Q: The target is an AsnC family transcriptional regulator from Rhodobacterales: MRCVFVQFRCHPGKTYEVADEIYDREVVSELYSTSGDYDLMAKIYIPEDEDVGHWLSGKLFDIPGISRTLTTMTFKAF

The starting nanobody, numbered sequentially along its chain, is: QVQLVESGGGLVQAGGSLRLSCAASGATFSILLTTWFRQAPGKEREFVAAVSGSGRRTTYLPSVKGRFTISRDNAKNTVYLQMSSLKPEDTAVYYCGGSSRIWARDEDGYDYWGQGTQVTVSS

A model of the two together, with the target as the first chain:
């Protein structure tokens, strides 16, 4: 399993609905509200044989109310 | 900073009803999950019911499911626990907890706590 972090910026007033839908997709291990330029941060484990961009688009990025995403790949856990 | 204030506790006879309120103020957008816990004398805090920020997702302790209803009014930044068919074993201090996590079962997952409101159910 490969660990990635995805931050979501949501349209005004949509953060709670987006958070619930992300959780309902049953693909995130952790999901937090955050301050700053993004509203939510997800910790996600992806099968190592999957293309990360394709996997995320198929699982999460079609959710209504998302305006931007930022995916952070990880290389090494310390 | 978030502040949570519980209200609505009191003394009620078995079979009766109460509605608890948890009013939130401050940076309330940071709370994705609001949960009622309860603690009887000499026991650990016990999860009772949780509601998501949208109000759509709810979860209940099995022993209260069908008797208690959690809901929220986002215009008032308030979460409610409607308790009915109350039993003496429901006697406890009820606490409202707030978390920046989408889900948490244990009290360790909560960043904000109210001071609690006493519920006493007489037989």
């Amino acid at each position: 399993m490969r660990c990635v972090f995805v931050q979501f910026r949501c349209h005004p007033g949509k953060t709670y609905e987006v958070a619930d839908e992300i959780y309902d997709r049953e693909v995130v291990s952790e999901l937090y509200s955050t301050s700053g330029d993004y509203d939510l941060m997800a910790k996600i484990y992806i099968p190592e044989d999957e293309d990360v961009g394709h996997w995320l688009s198929g699982k999460l990025f079609d959710i209504p109310g998302i305006s931007r995403t930022l995916t952070t790949m990880t290389f090494k856990a310390f | 900073q978030v502040q949570l204030v519980e209200s609505g506790g009191g003394l009620v006879q078995a079979g009766g009803s109460l509605r608890l309120s948890c009013a939130a103020s401050g940076a309330t957008f940071s709370i994705l999950l609001t949960t009622w816990f309860r603690q009887a004398p000499g026991k650990e805090r016990e999860f009772v019911a949780a509601v998501s920020g949208s109000g759509r997702r709810t979860t209940y302790l099995p022993s209260v499911k069908g008797r208690f209803t959690i809901s929220r009014d986002n215009a008032k930044n308030t979460v409610y626990l409607q308790m009915s068919s109350l039993k003496p074993e429901d006697t406890a201090v009820y606490y409202c907890g707030g978390s920046s996590r989408i889900w948490a079962r244990d009290e360790d997952g909560y960043d904000y706590w109210g001071q609690g409101t006493q519920v006493t159910v007489s037989s």

A: All structures and changes in binding described here come from computation, not measurement.

Q: The first candidate is Ser100Arg/Ile102Phe, in CDR3. Ser100 makes a backbone hydrogen bond with target Ser33. Ile102 makes one with target Leu31 and packs against Ala19, Tyr23 and Leu31. What happens?

A: The pair is predicted to be neutral, so the starting design remains the reference. Both backbone bonds survive, as they need no particular side chain. Arg100 adds a bond to Ser33 and Phe102 reaches target Asp20, without evident benefit.

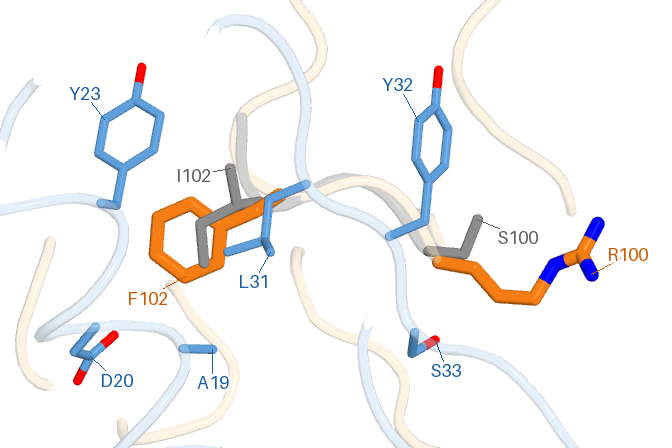
Ser100Arg/Ile102Phe near target Tyr23, Leu31 and Ser33, with old side chains gray, new ones orange and target residues blue. The close-ups each come from a single predicted structure, whose polar contacts are dashed; some don't hold up in repeat predictions, and the text doesn't count them.

Q: What about Ile31Leu/Arg57Ser? In CDR1, Ile31 hydrogen-bonds through its backbone to target Tyr16. In CDR2, Arg57 forms salt bridges with target Asp20 and Asp24 and rests against Tyr23.

A: This is expected to be a weaker binder. No reliable pose emerges, but losing a positive charge beside two aspartates is a plausible cause.

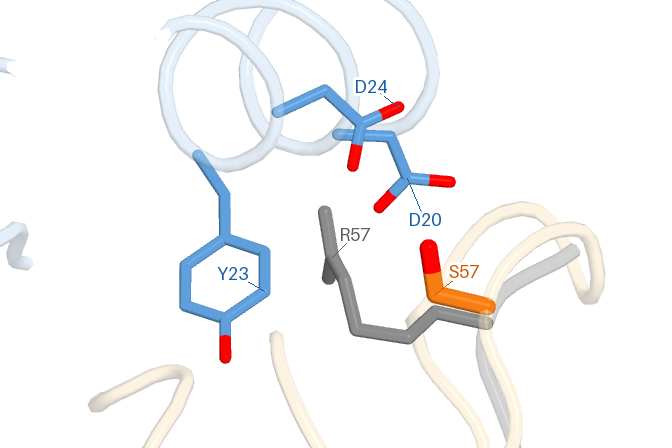
Arg57Ser with target Asp20, Tyr23 and Asp24.

Q: Ser52Asn/Arg57Met changes that arginine again, along with a CDR2 serine that hydrogen-bonds to target Asp20. The result?

A: It is predicted to diminish binding, and the pose is uncertain. Methionine keeps much of arginine's length but cannot form salt bridges, which may be the problem.

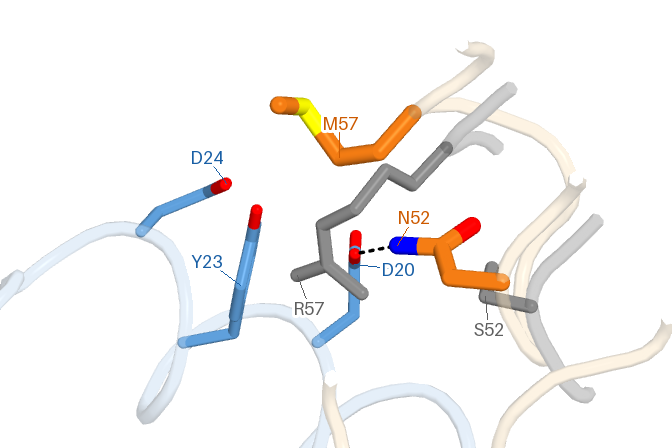
Ser52Asn/Arg57Met with target Asp20, Tyr23 and Asp24.

Q: And Ser30Tyr/Arg56Asp? The backbone of Ser30, in CDR1, bonds to target Ser33, while Arg56, in CDR2, pairs with target Glu21 and Asp24.

A: The prediction is deleterious, with no dependable pose. An aspartate facing acidic residues would probably be repelled, though the bulky tyrosine could also contribute.

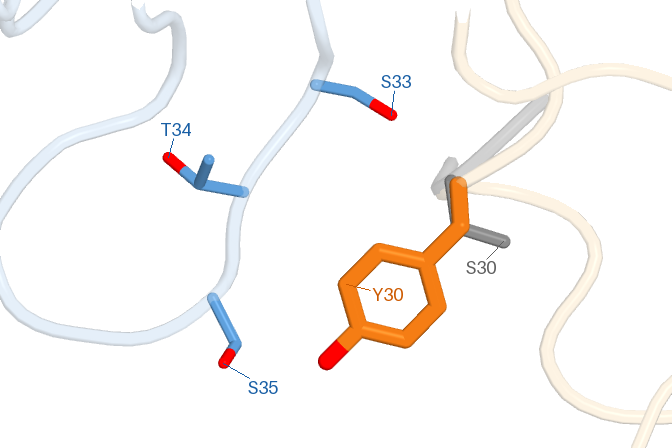
Ser30Tyr with target Ser33, Thr34 and Ser35.

Q: Ser52Arg/Ser100Arg replaces the serines bonded to target Asp20 and Ser33. How does it fare?

A: It is predicted to boost binding greatly and becomes the reference. Arg52 forms salt bridges with target Asp20 and Asp24 and lies against Tyr23, while Arg100 keeps the backbone bond. Binder Arg56 gives up Asp24, and Arg57 leaves Tyr23. Better charge pairing from position 52 is the likeliest explanation, although the mutations arrive together.

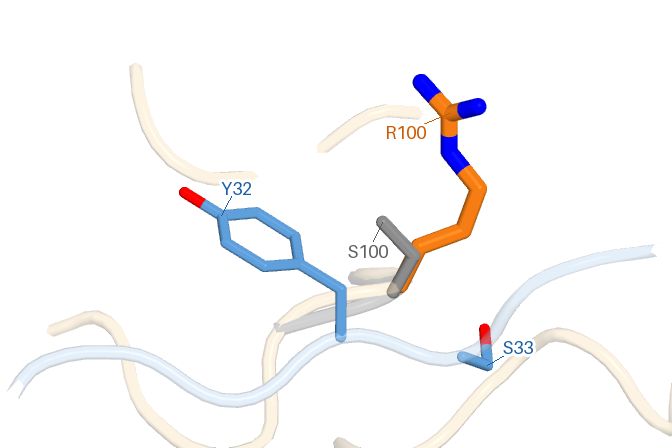
Ser100Arg with target Tyr32 and Ser33.

Q: Leu32His/Arg52Ser restores one serine and alters the CDR1 leucine nestled against target Tyr16, Tyr32, Ser33 and Leu40. What follows?

A: A much weaker binder is expected, with no trustworthy pose. Serine cannot make the salt bridges, and polar histidine may suit that largely hydrophobic patch poorly.

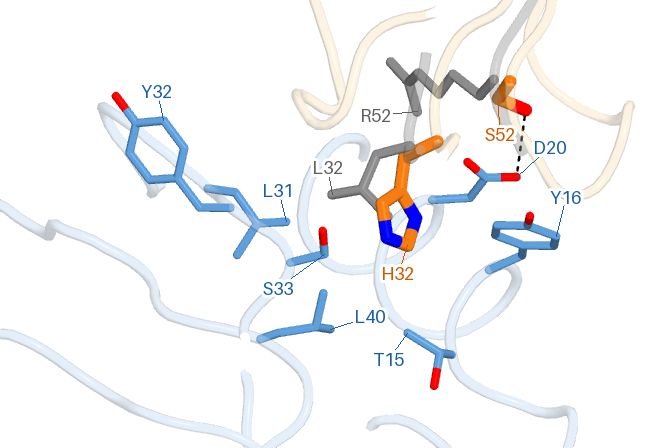
Leu32His/Arg52Ser with target Tyr16, Asp20, Tyr32 and Leu40.

Q: How about Arg52Leu/Arg56Asn? Arg52 engages both target aspartates, whereas Arg56 now only grazes target Glu17.

A: These mutations are predicted to be strongly deleterious. The pose is unresolved, but leucine offers the aspartates neither charge nor hydrogen bonds, which probably matters more than the peripheral change.

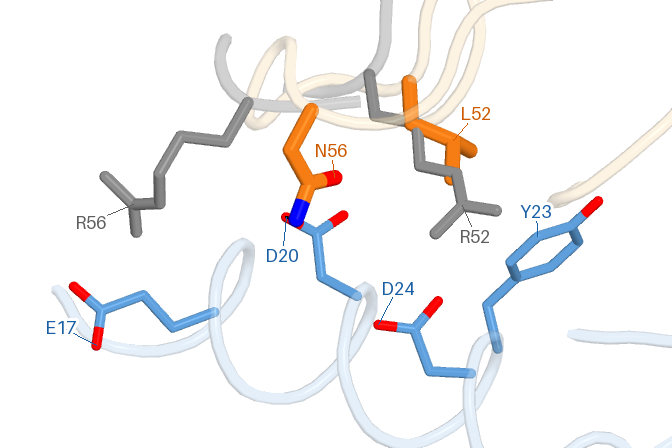
Arg52Leu/Arg56Asn with target Glu17, Asp20 and Asp24.

Q: Arg56Ile/Arg57Ile replaces that light Glu17 contact and Arg57's salt bridge to target Asp24. What is the effect?

A: It is predicted to diminish binding sharply. Ile56 makes no lasting contact, and Ile57 merely leans on target Asp20. Even with Arg52 present, this acidic helix seems to favor additional positive charge.

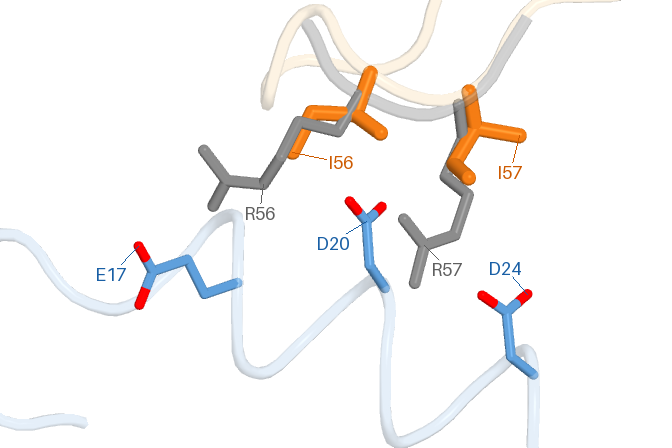
Arg56Ile/Arg57Ile with target Glu17, Asp20 and Asp24.

Q: In CDR1, Thr28 and Phe29 each just brush target Tyr16. What does Thr28Phe/Phe29Trp do?

A: It is predicted to be beneficial and is carried forward as the reference. Phe28 still hardly meets Tyr16, but the Trp29 backbone and the binder's framework Arg72 now hydrogen-bond to it. The larger rings may settle the loop more favorably around that tyrosine.

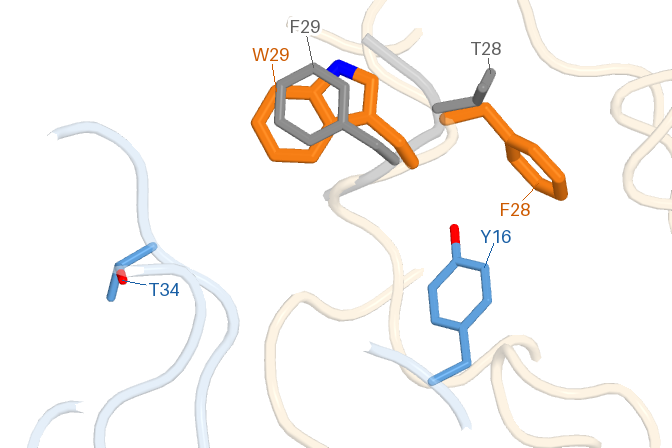
Thr28Phe/Phe29Trp with target Tyr16 and Thr34.

Q: Next is Ile31Leu/Arg101Ala. Ile31 now only skims target Tyr16, and Arg101, in CDR3, packs against target Tyr32.

A: This candidate is expected to be a stronger binder and takes over as the reference. Binder Leu31 remains marginal, Ala101 still meets Tyr32, and Arg52 loses its packing against target Tyr23. The contacts do not explain the gain, though they suggest that position 101 needs no long side chain.

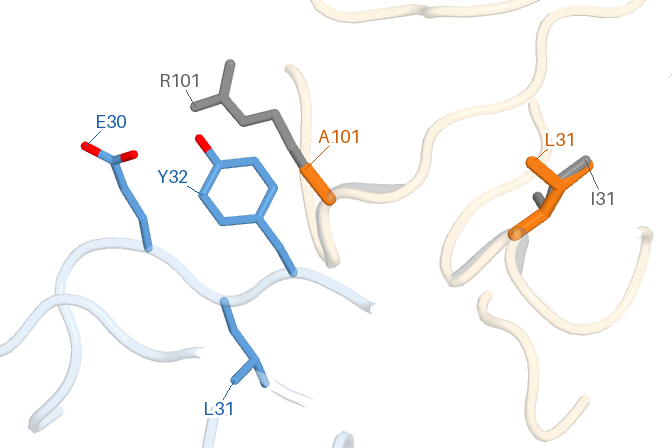
Ile31Leu/Arg101Ala with target Glu30, Leu31 and Tyr32.

Q: What of Arg52Ser/Ile102Phe, changing the partner of target Asp20 and Asp24 and the residue against target Ala19, Tyr23 and Leu31?

A: It is predicted to be highly deleterious. Ser52 scarcely reaches Asp20, and binder Ser54 stops packing against target Tyr16. Phe102 keeps the isoleucine's contacts and featured in a neutral pair earlier, so the missing salt bridges are the likelier cause.

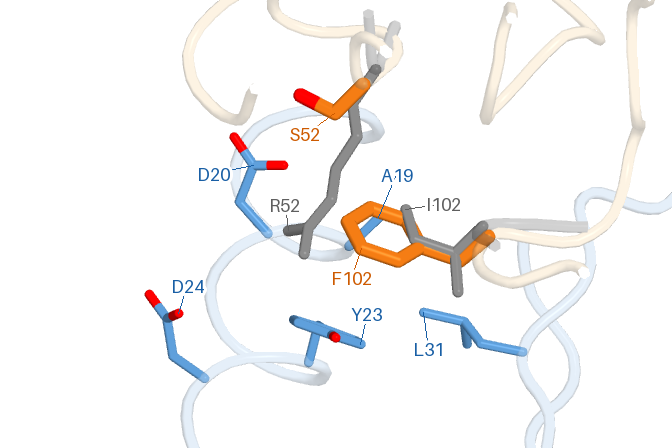
Arg52Ser/Ile102Phe with target Ala19, Asp20, Tyr23, Asp24 and Leu31.

Q: Arg52Ser/Arg100Ser returns both starting serines, at the positions facing the target aspartates and Ser33. What is predicted?

A: A far weaker binder is expected. Ser100 preserves the backbone bond, but Ser52 makes only faint contact with Asp20. Binder Arg56 picks up a salt bridge to Asp20 and Arg57 returns to target Tyr23, apparently without making up for Arg52.

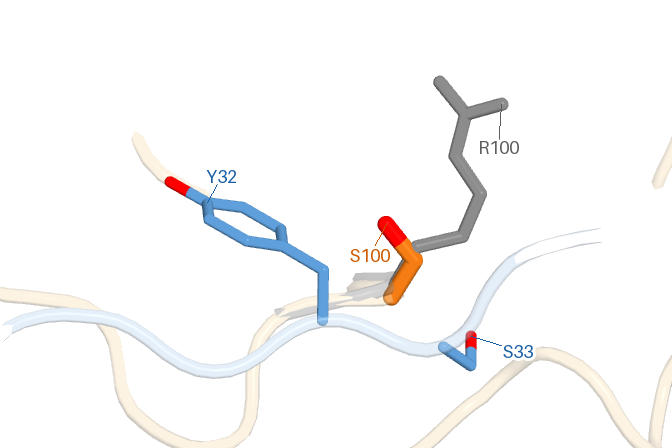
Arg100Ser with target Tyr32 and Ser33.

Q: And Leu32Glu/Gly53Leu? Leu32 occupies the patch around target Tyr16, Tyr32 and Leu40, while Gly53, in CDR2, sits at the edge of Tyr16.

A: The pair is predicted to diminish binding severely. The nanobody adopts a different pose, with neither new residue in steady contact. Burying a charge in that patch is probably costly, and leucine may not fit where glycine does.

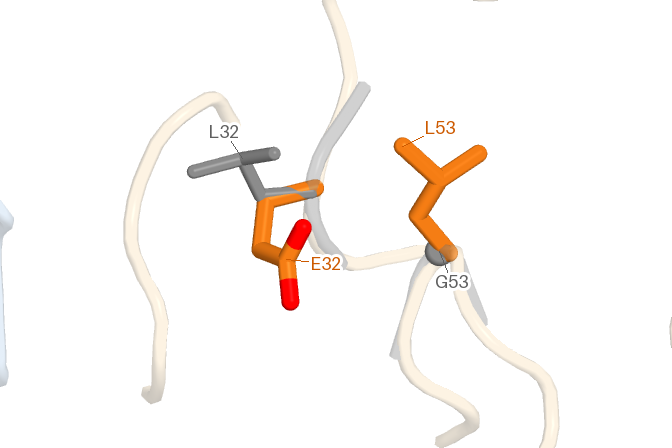
Leu32Glu/Gly53Leu, with the reference superimposed on the candidate.

Q: Arg57Ala/Arg100Lys alters one arginine that lies against target Asp20 and pairs with Asp24, and another whose backbone bonds to Ser33. The outcome?

A: This is predicted to be very deleterious. Ala57 loses touch with the target, while Lys100 retains both charge and backbone bond, which points to the lost Asp24 salt bridge.

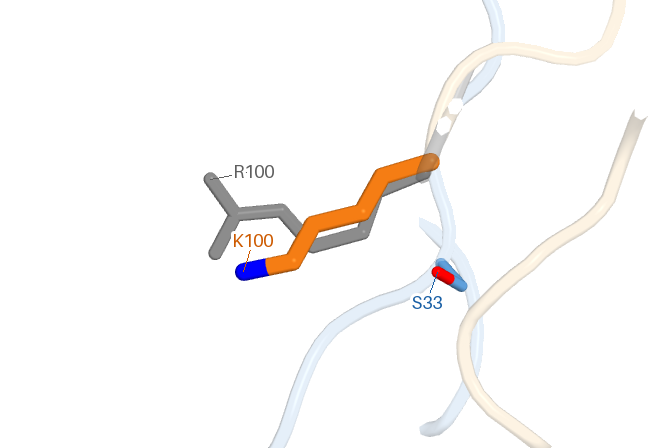
Arg100Lys with target Ser33.

Q: How does Arg100Leu/Ile102Met do, at the two residues backbone-bonded to target Ser33 and Leu31?

A: It is expected to be a much weaker binder. Both bonds persist, Met102 packs against the same residues as isoleucine, and Arg52 regains target Tyr23, so the contacts leave the loss unexplained. Arg100's charge or Ile102's branched shape might matter.

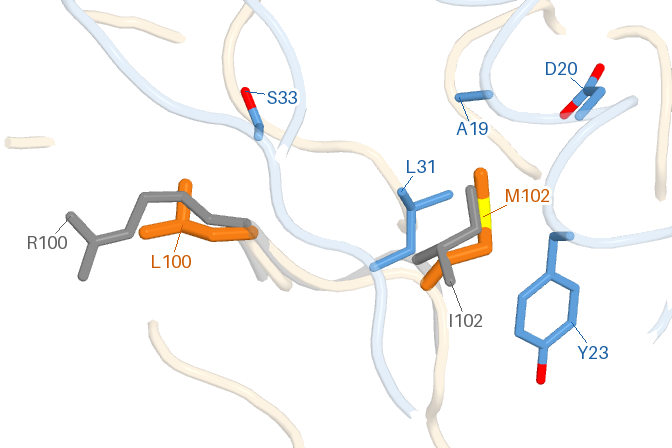
Arg100Leu/Ile102Met with target Ala19, Tyr23, Leu31 and Ser33.

Q: Consider Gly53Ile/Ser54Asn. Gly53 lightly contacts target Tyr16, while Ser54 packs against it and hydrogen-bonds to Asp20.

A: These mutations are predicted to diminish binding substantially, and no convincing pose is found. Larger side chains may crowd this part of CDR2 or distort its backbone.

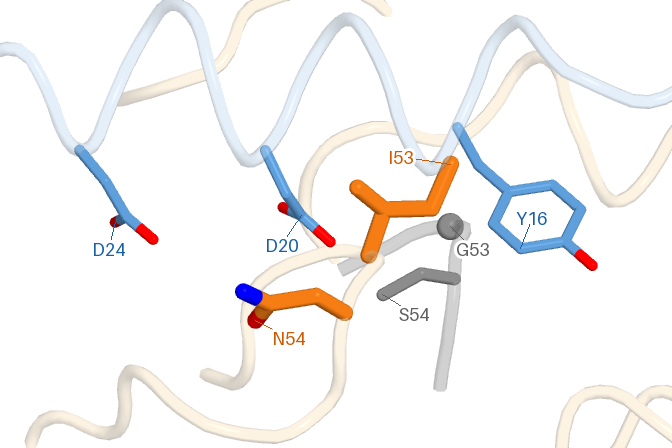
Gly53Ile/Ser54Asn with target Tyr16, Asp20 and Asp24.

Q: What about Arg52Tyr/Arg100Asn, at the salt bridges to target Asp20 and Asp24 and the backbone bond to Ser33?

A: The prediction is strongly deleterious. Tyr52 only grazes Asp20, and binder Trp29 loses its bond to target Tyr16. Asn100 gains hydrogen bonds and packing with Ser33, and binder Arg56 reaches Asp24, but these seem poor substitutes for the two arginines.

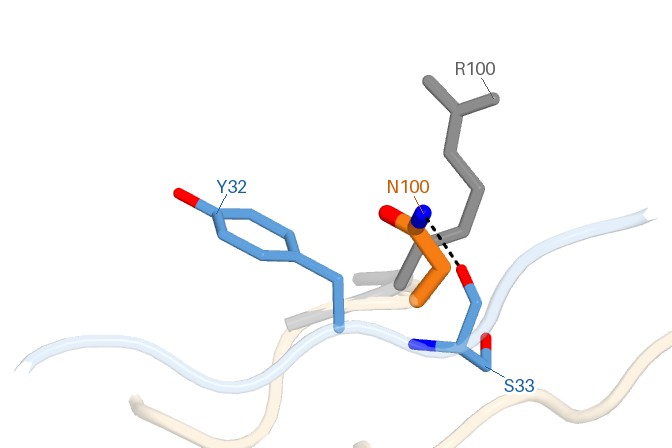
Arg100Asn with target Tyr32 and Ser33.

Q: In Ile102Phe/Trp103Ala, both original CDR3 residues pack against target Tyr23, with Ile102 also covering Ala19 and Leu31. What happens?

A: A considerably weaker binder is expected. Phe102 holds its contacts, but Ala103 hardly reaches Tyr23, and Arg52 loses both salt bridges. The tryptophan may both cover Tyr23 and help position Arg52.

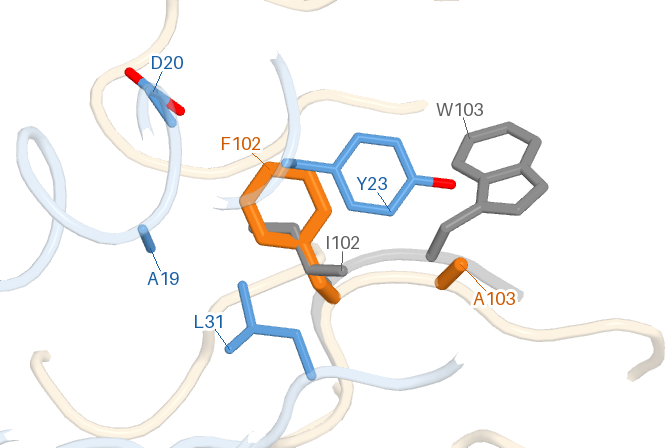
Ile102Phe/Trp103Ala with target Ala19, Asp20, Tyr23 and Leu31.

Q: Which design is best overall?

A: The one carrying Thr28Phe/Phe29Trp/Ile31Leu/Ser52Arg/Ser100Arg/Arg101Ala. It is expected to be a far stronger binder than the starting design, and its interface is modelled with confidence.

Its sequence is: QVQLVESGGGLVQAGGSLRLSCAASGAFWSLLLTTWFRQAPGKEREFVAAVRGSGRRTTYLPSVKGRFTISRDNAKNTVYLQMSSLKPEDTAVYYCGGSRAIWARDEDGYDYWGQGTQVTVSS

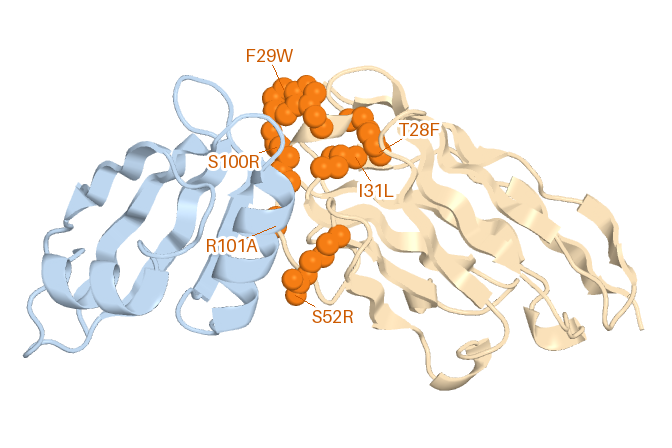
The final complex, with the target pale blue, the binder pale orange and side chains that differ from the start as orange spheres.

Q: What does this target want from a binder?

A: The predictions favor positive charge facing the target's helical Asp20 and Asp24, supplied by binder Arg52 and Arg57, with Ser54 adding a hydrogen bond. They also favor hydrophobic packing: binder Leu32 against target Tyr16, Tyr32 and Leu40, Ile102 against target Ala19, Tyr23 and Leu31, and Trp103 against Tyr23.

Binder positions 30, 100 and 102 hold the target's strand through backbone hydrogen bonds. Arginine at 100 is the best-supported choice, though its role is unclear, and alanine suffices at 101. Aromatic residues at 28 and 29 are favored together, accompanying hydrogen bonds to target Tyr16.

The predictions argue against uncharged residues at 52 or 57, an acid at 56, polar residues at 32, bulk at 53 and 54, and a small side chain at 103. Because every candidate pairs two mutations, these preferences for individual positions remain inferences.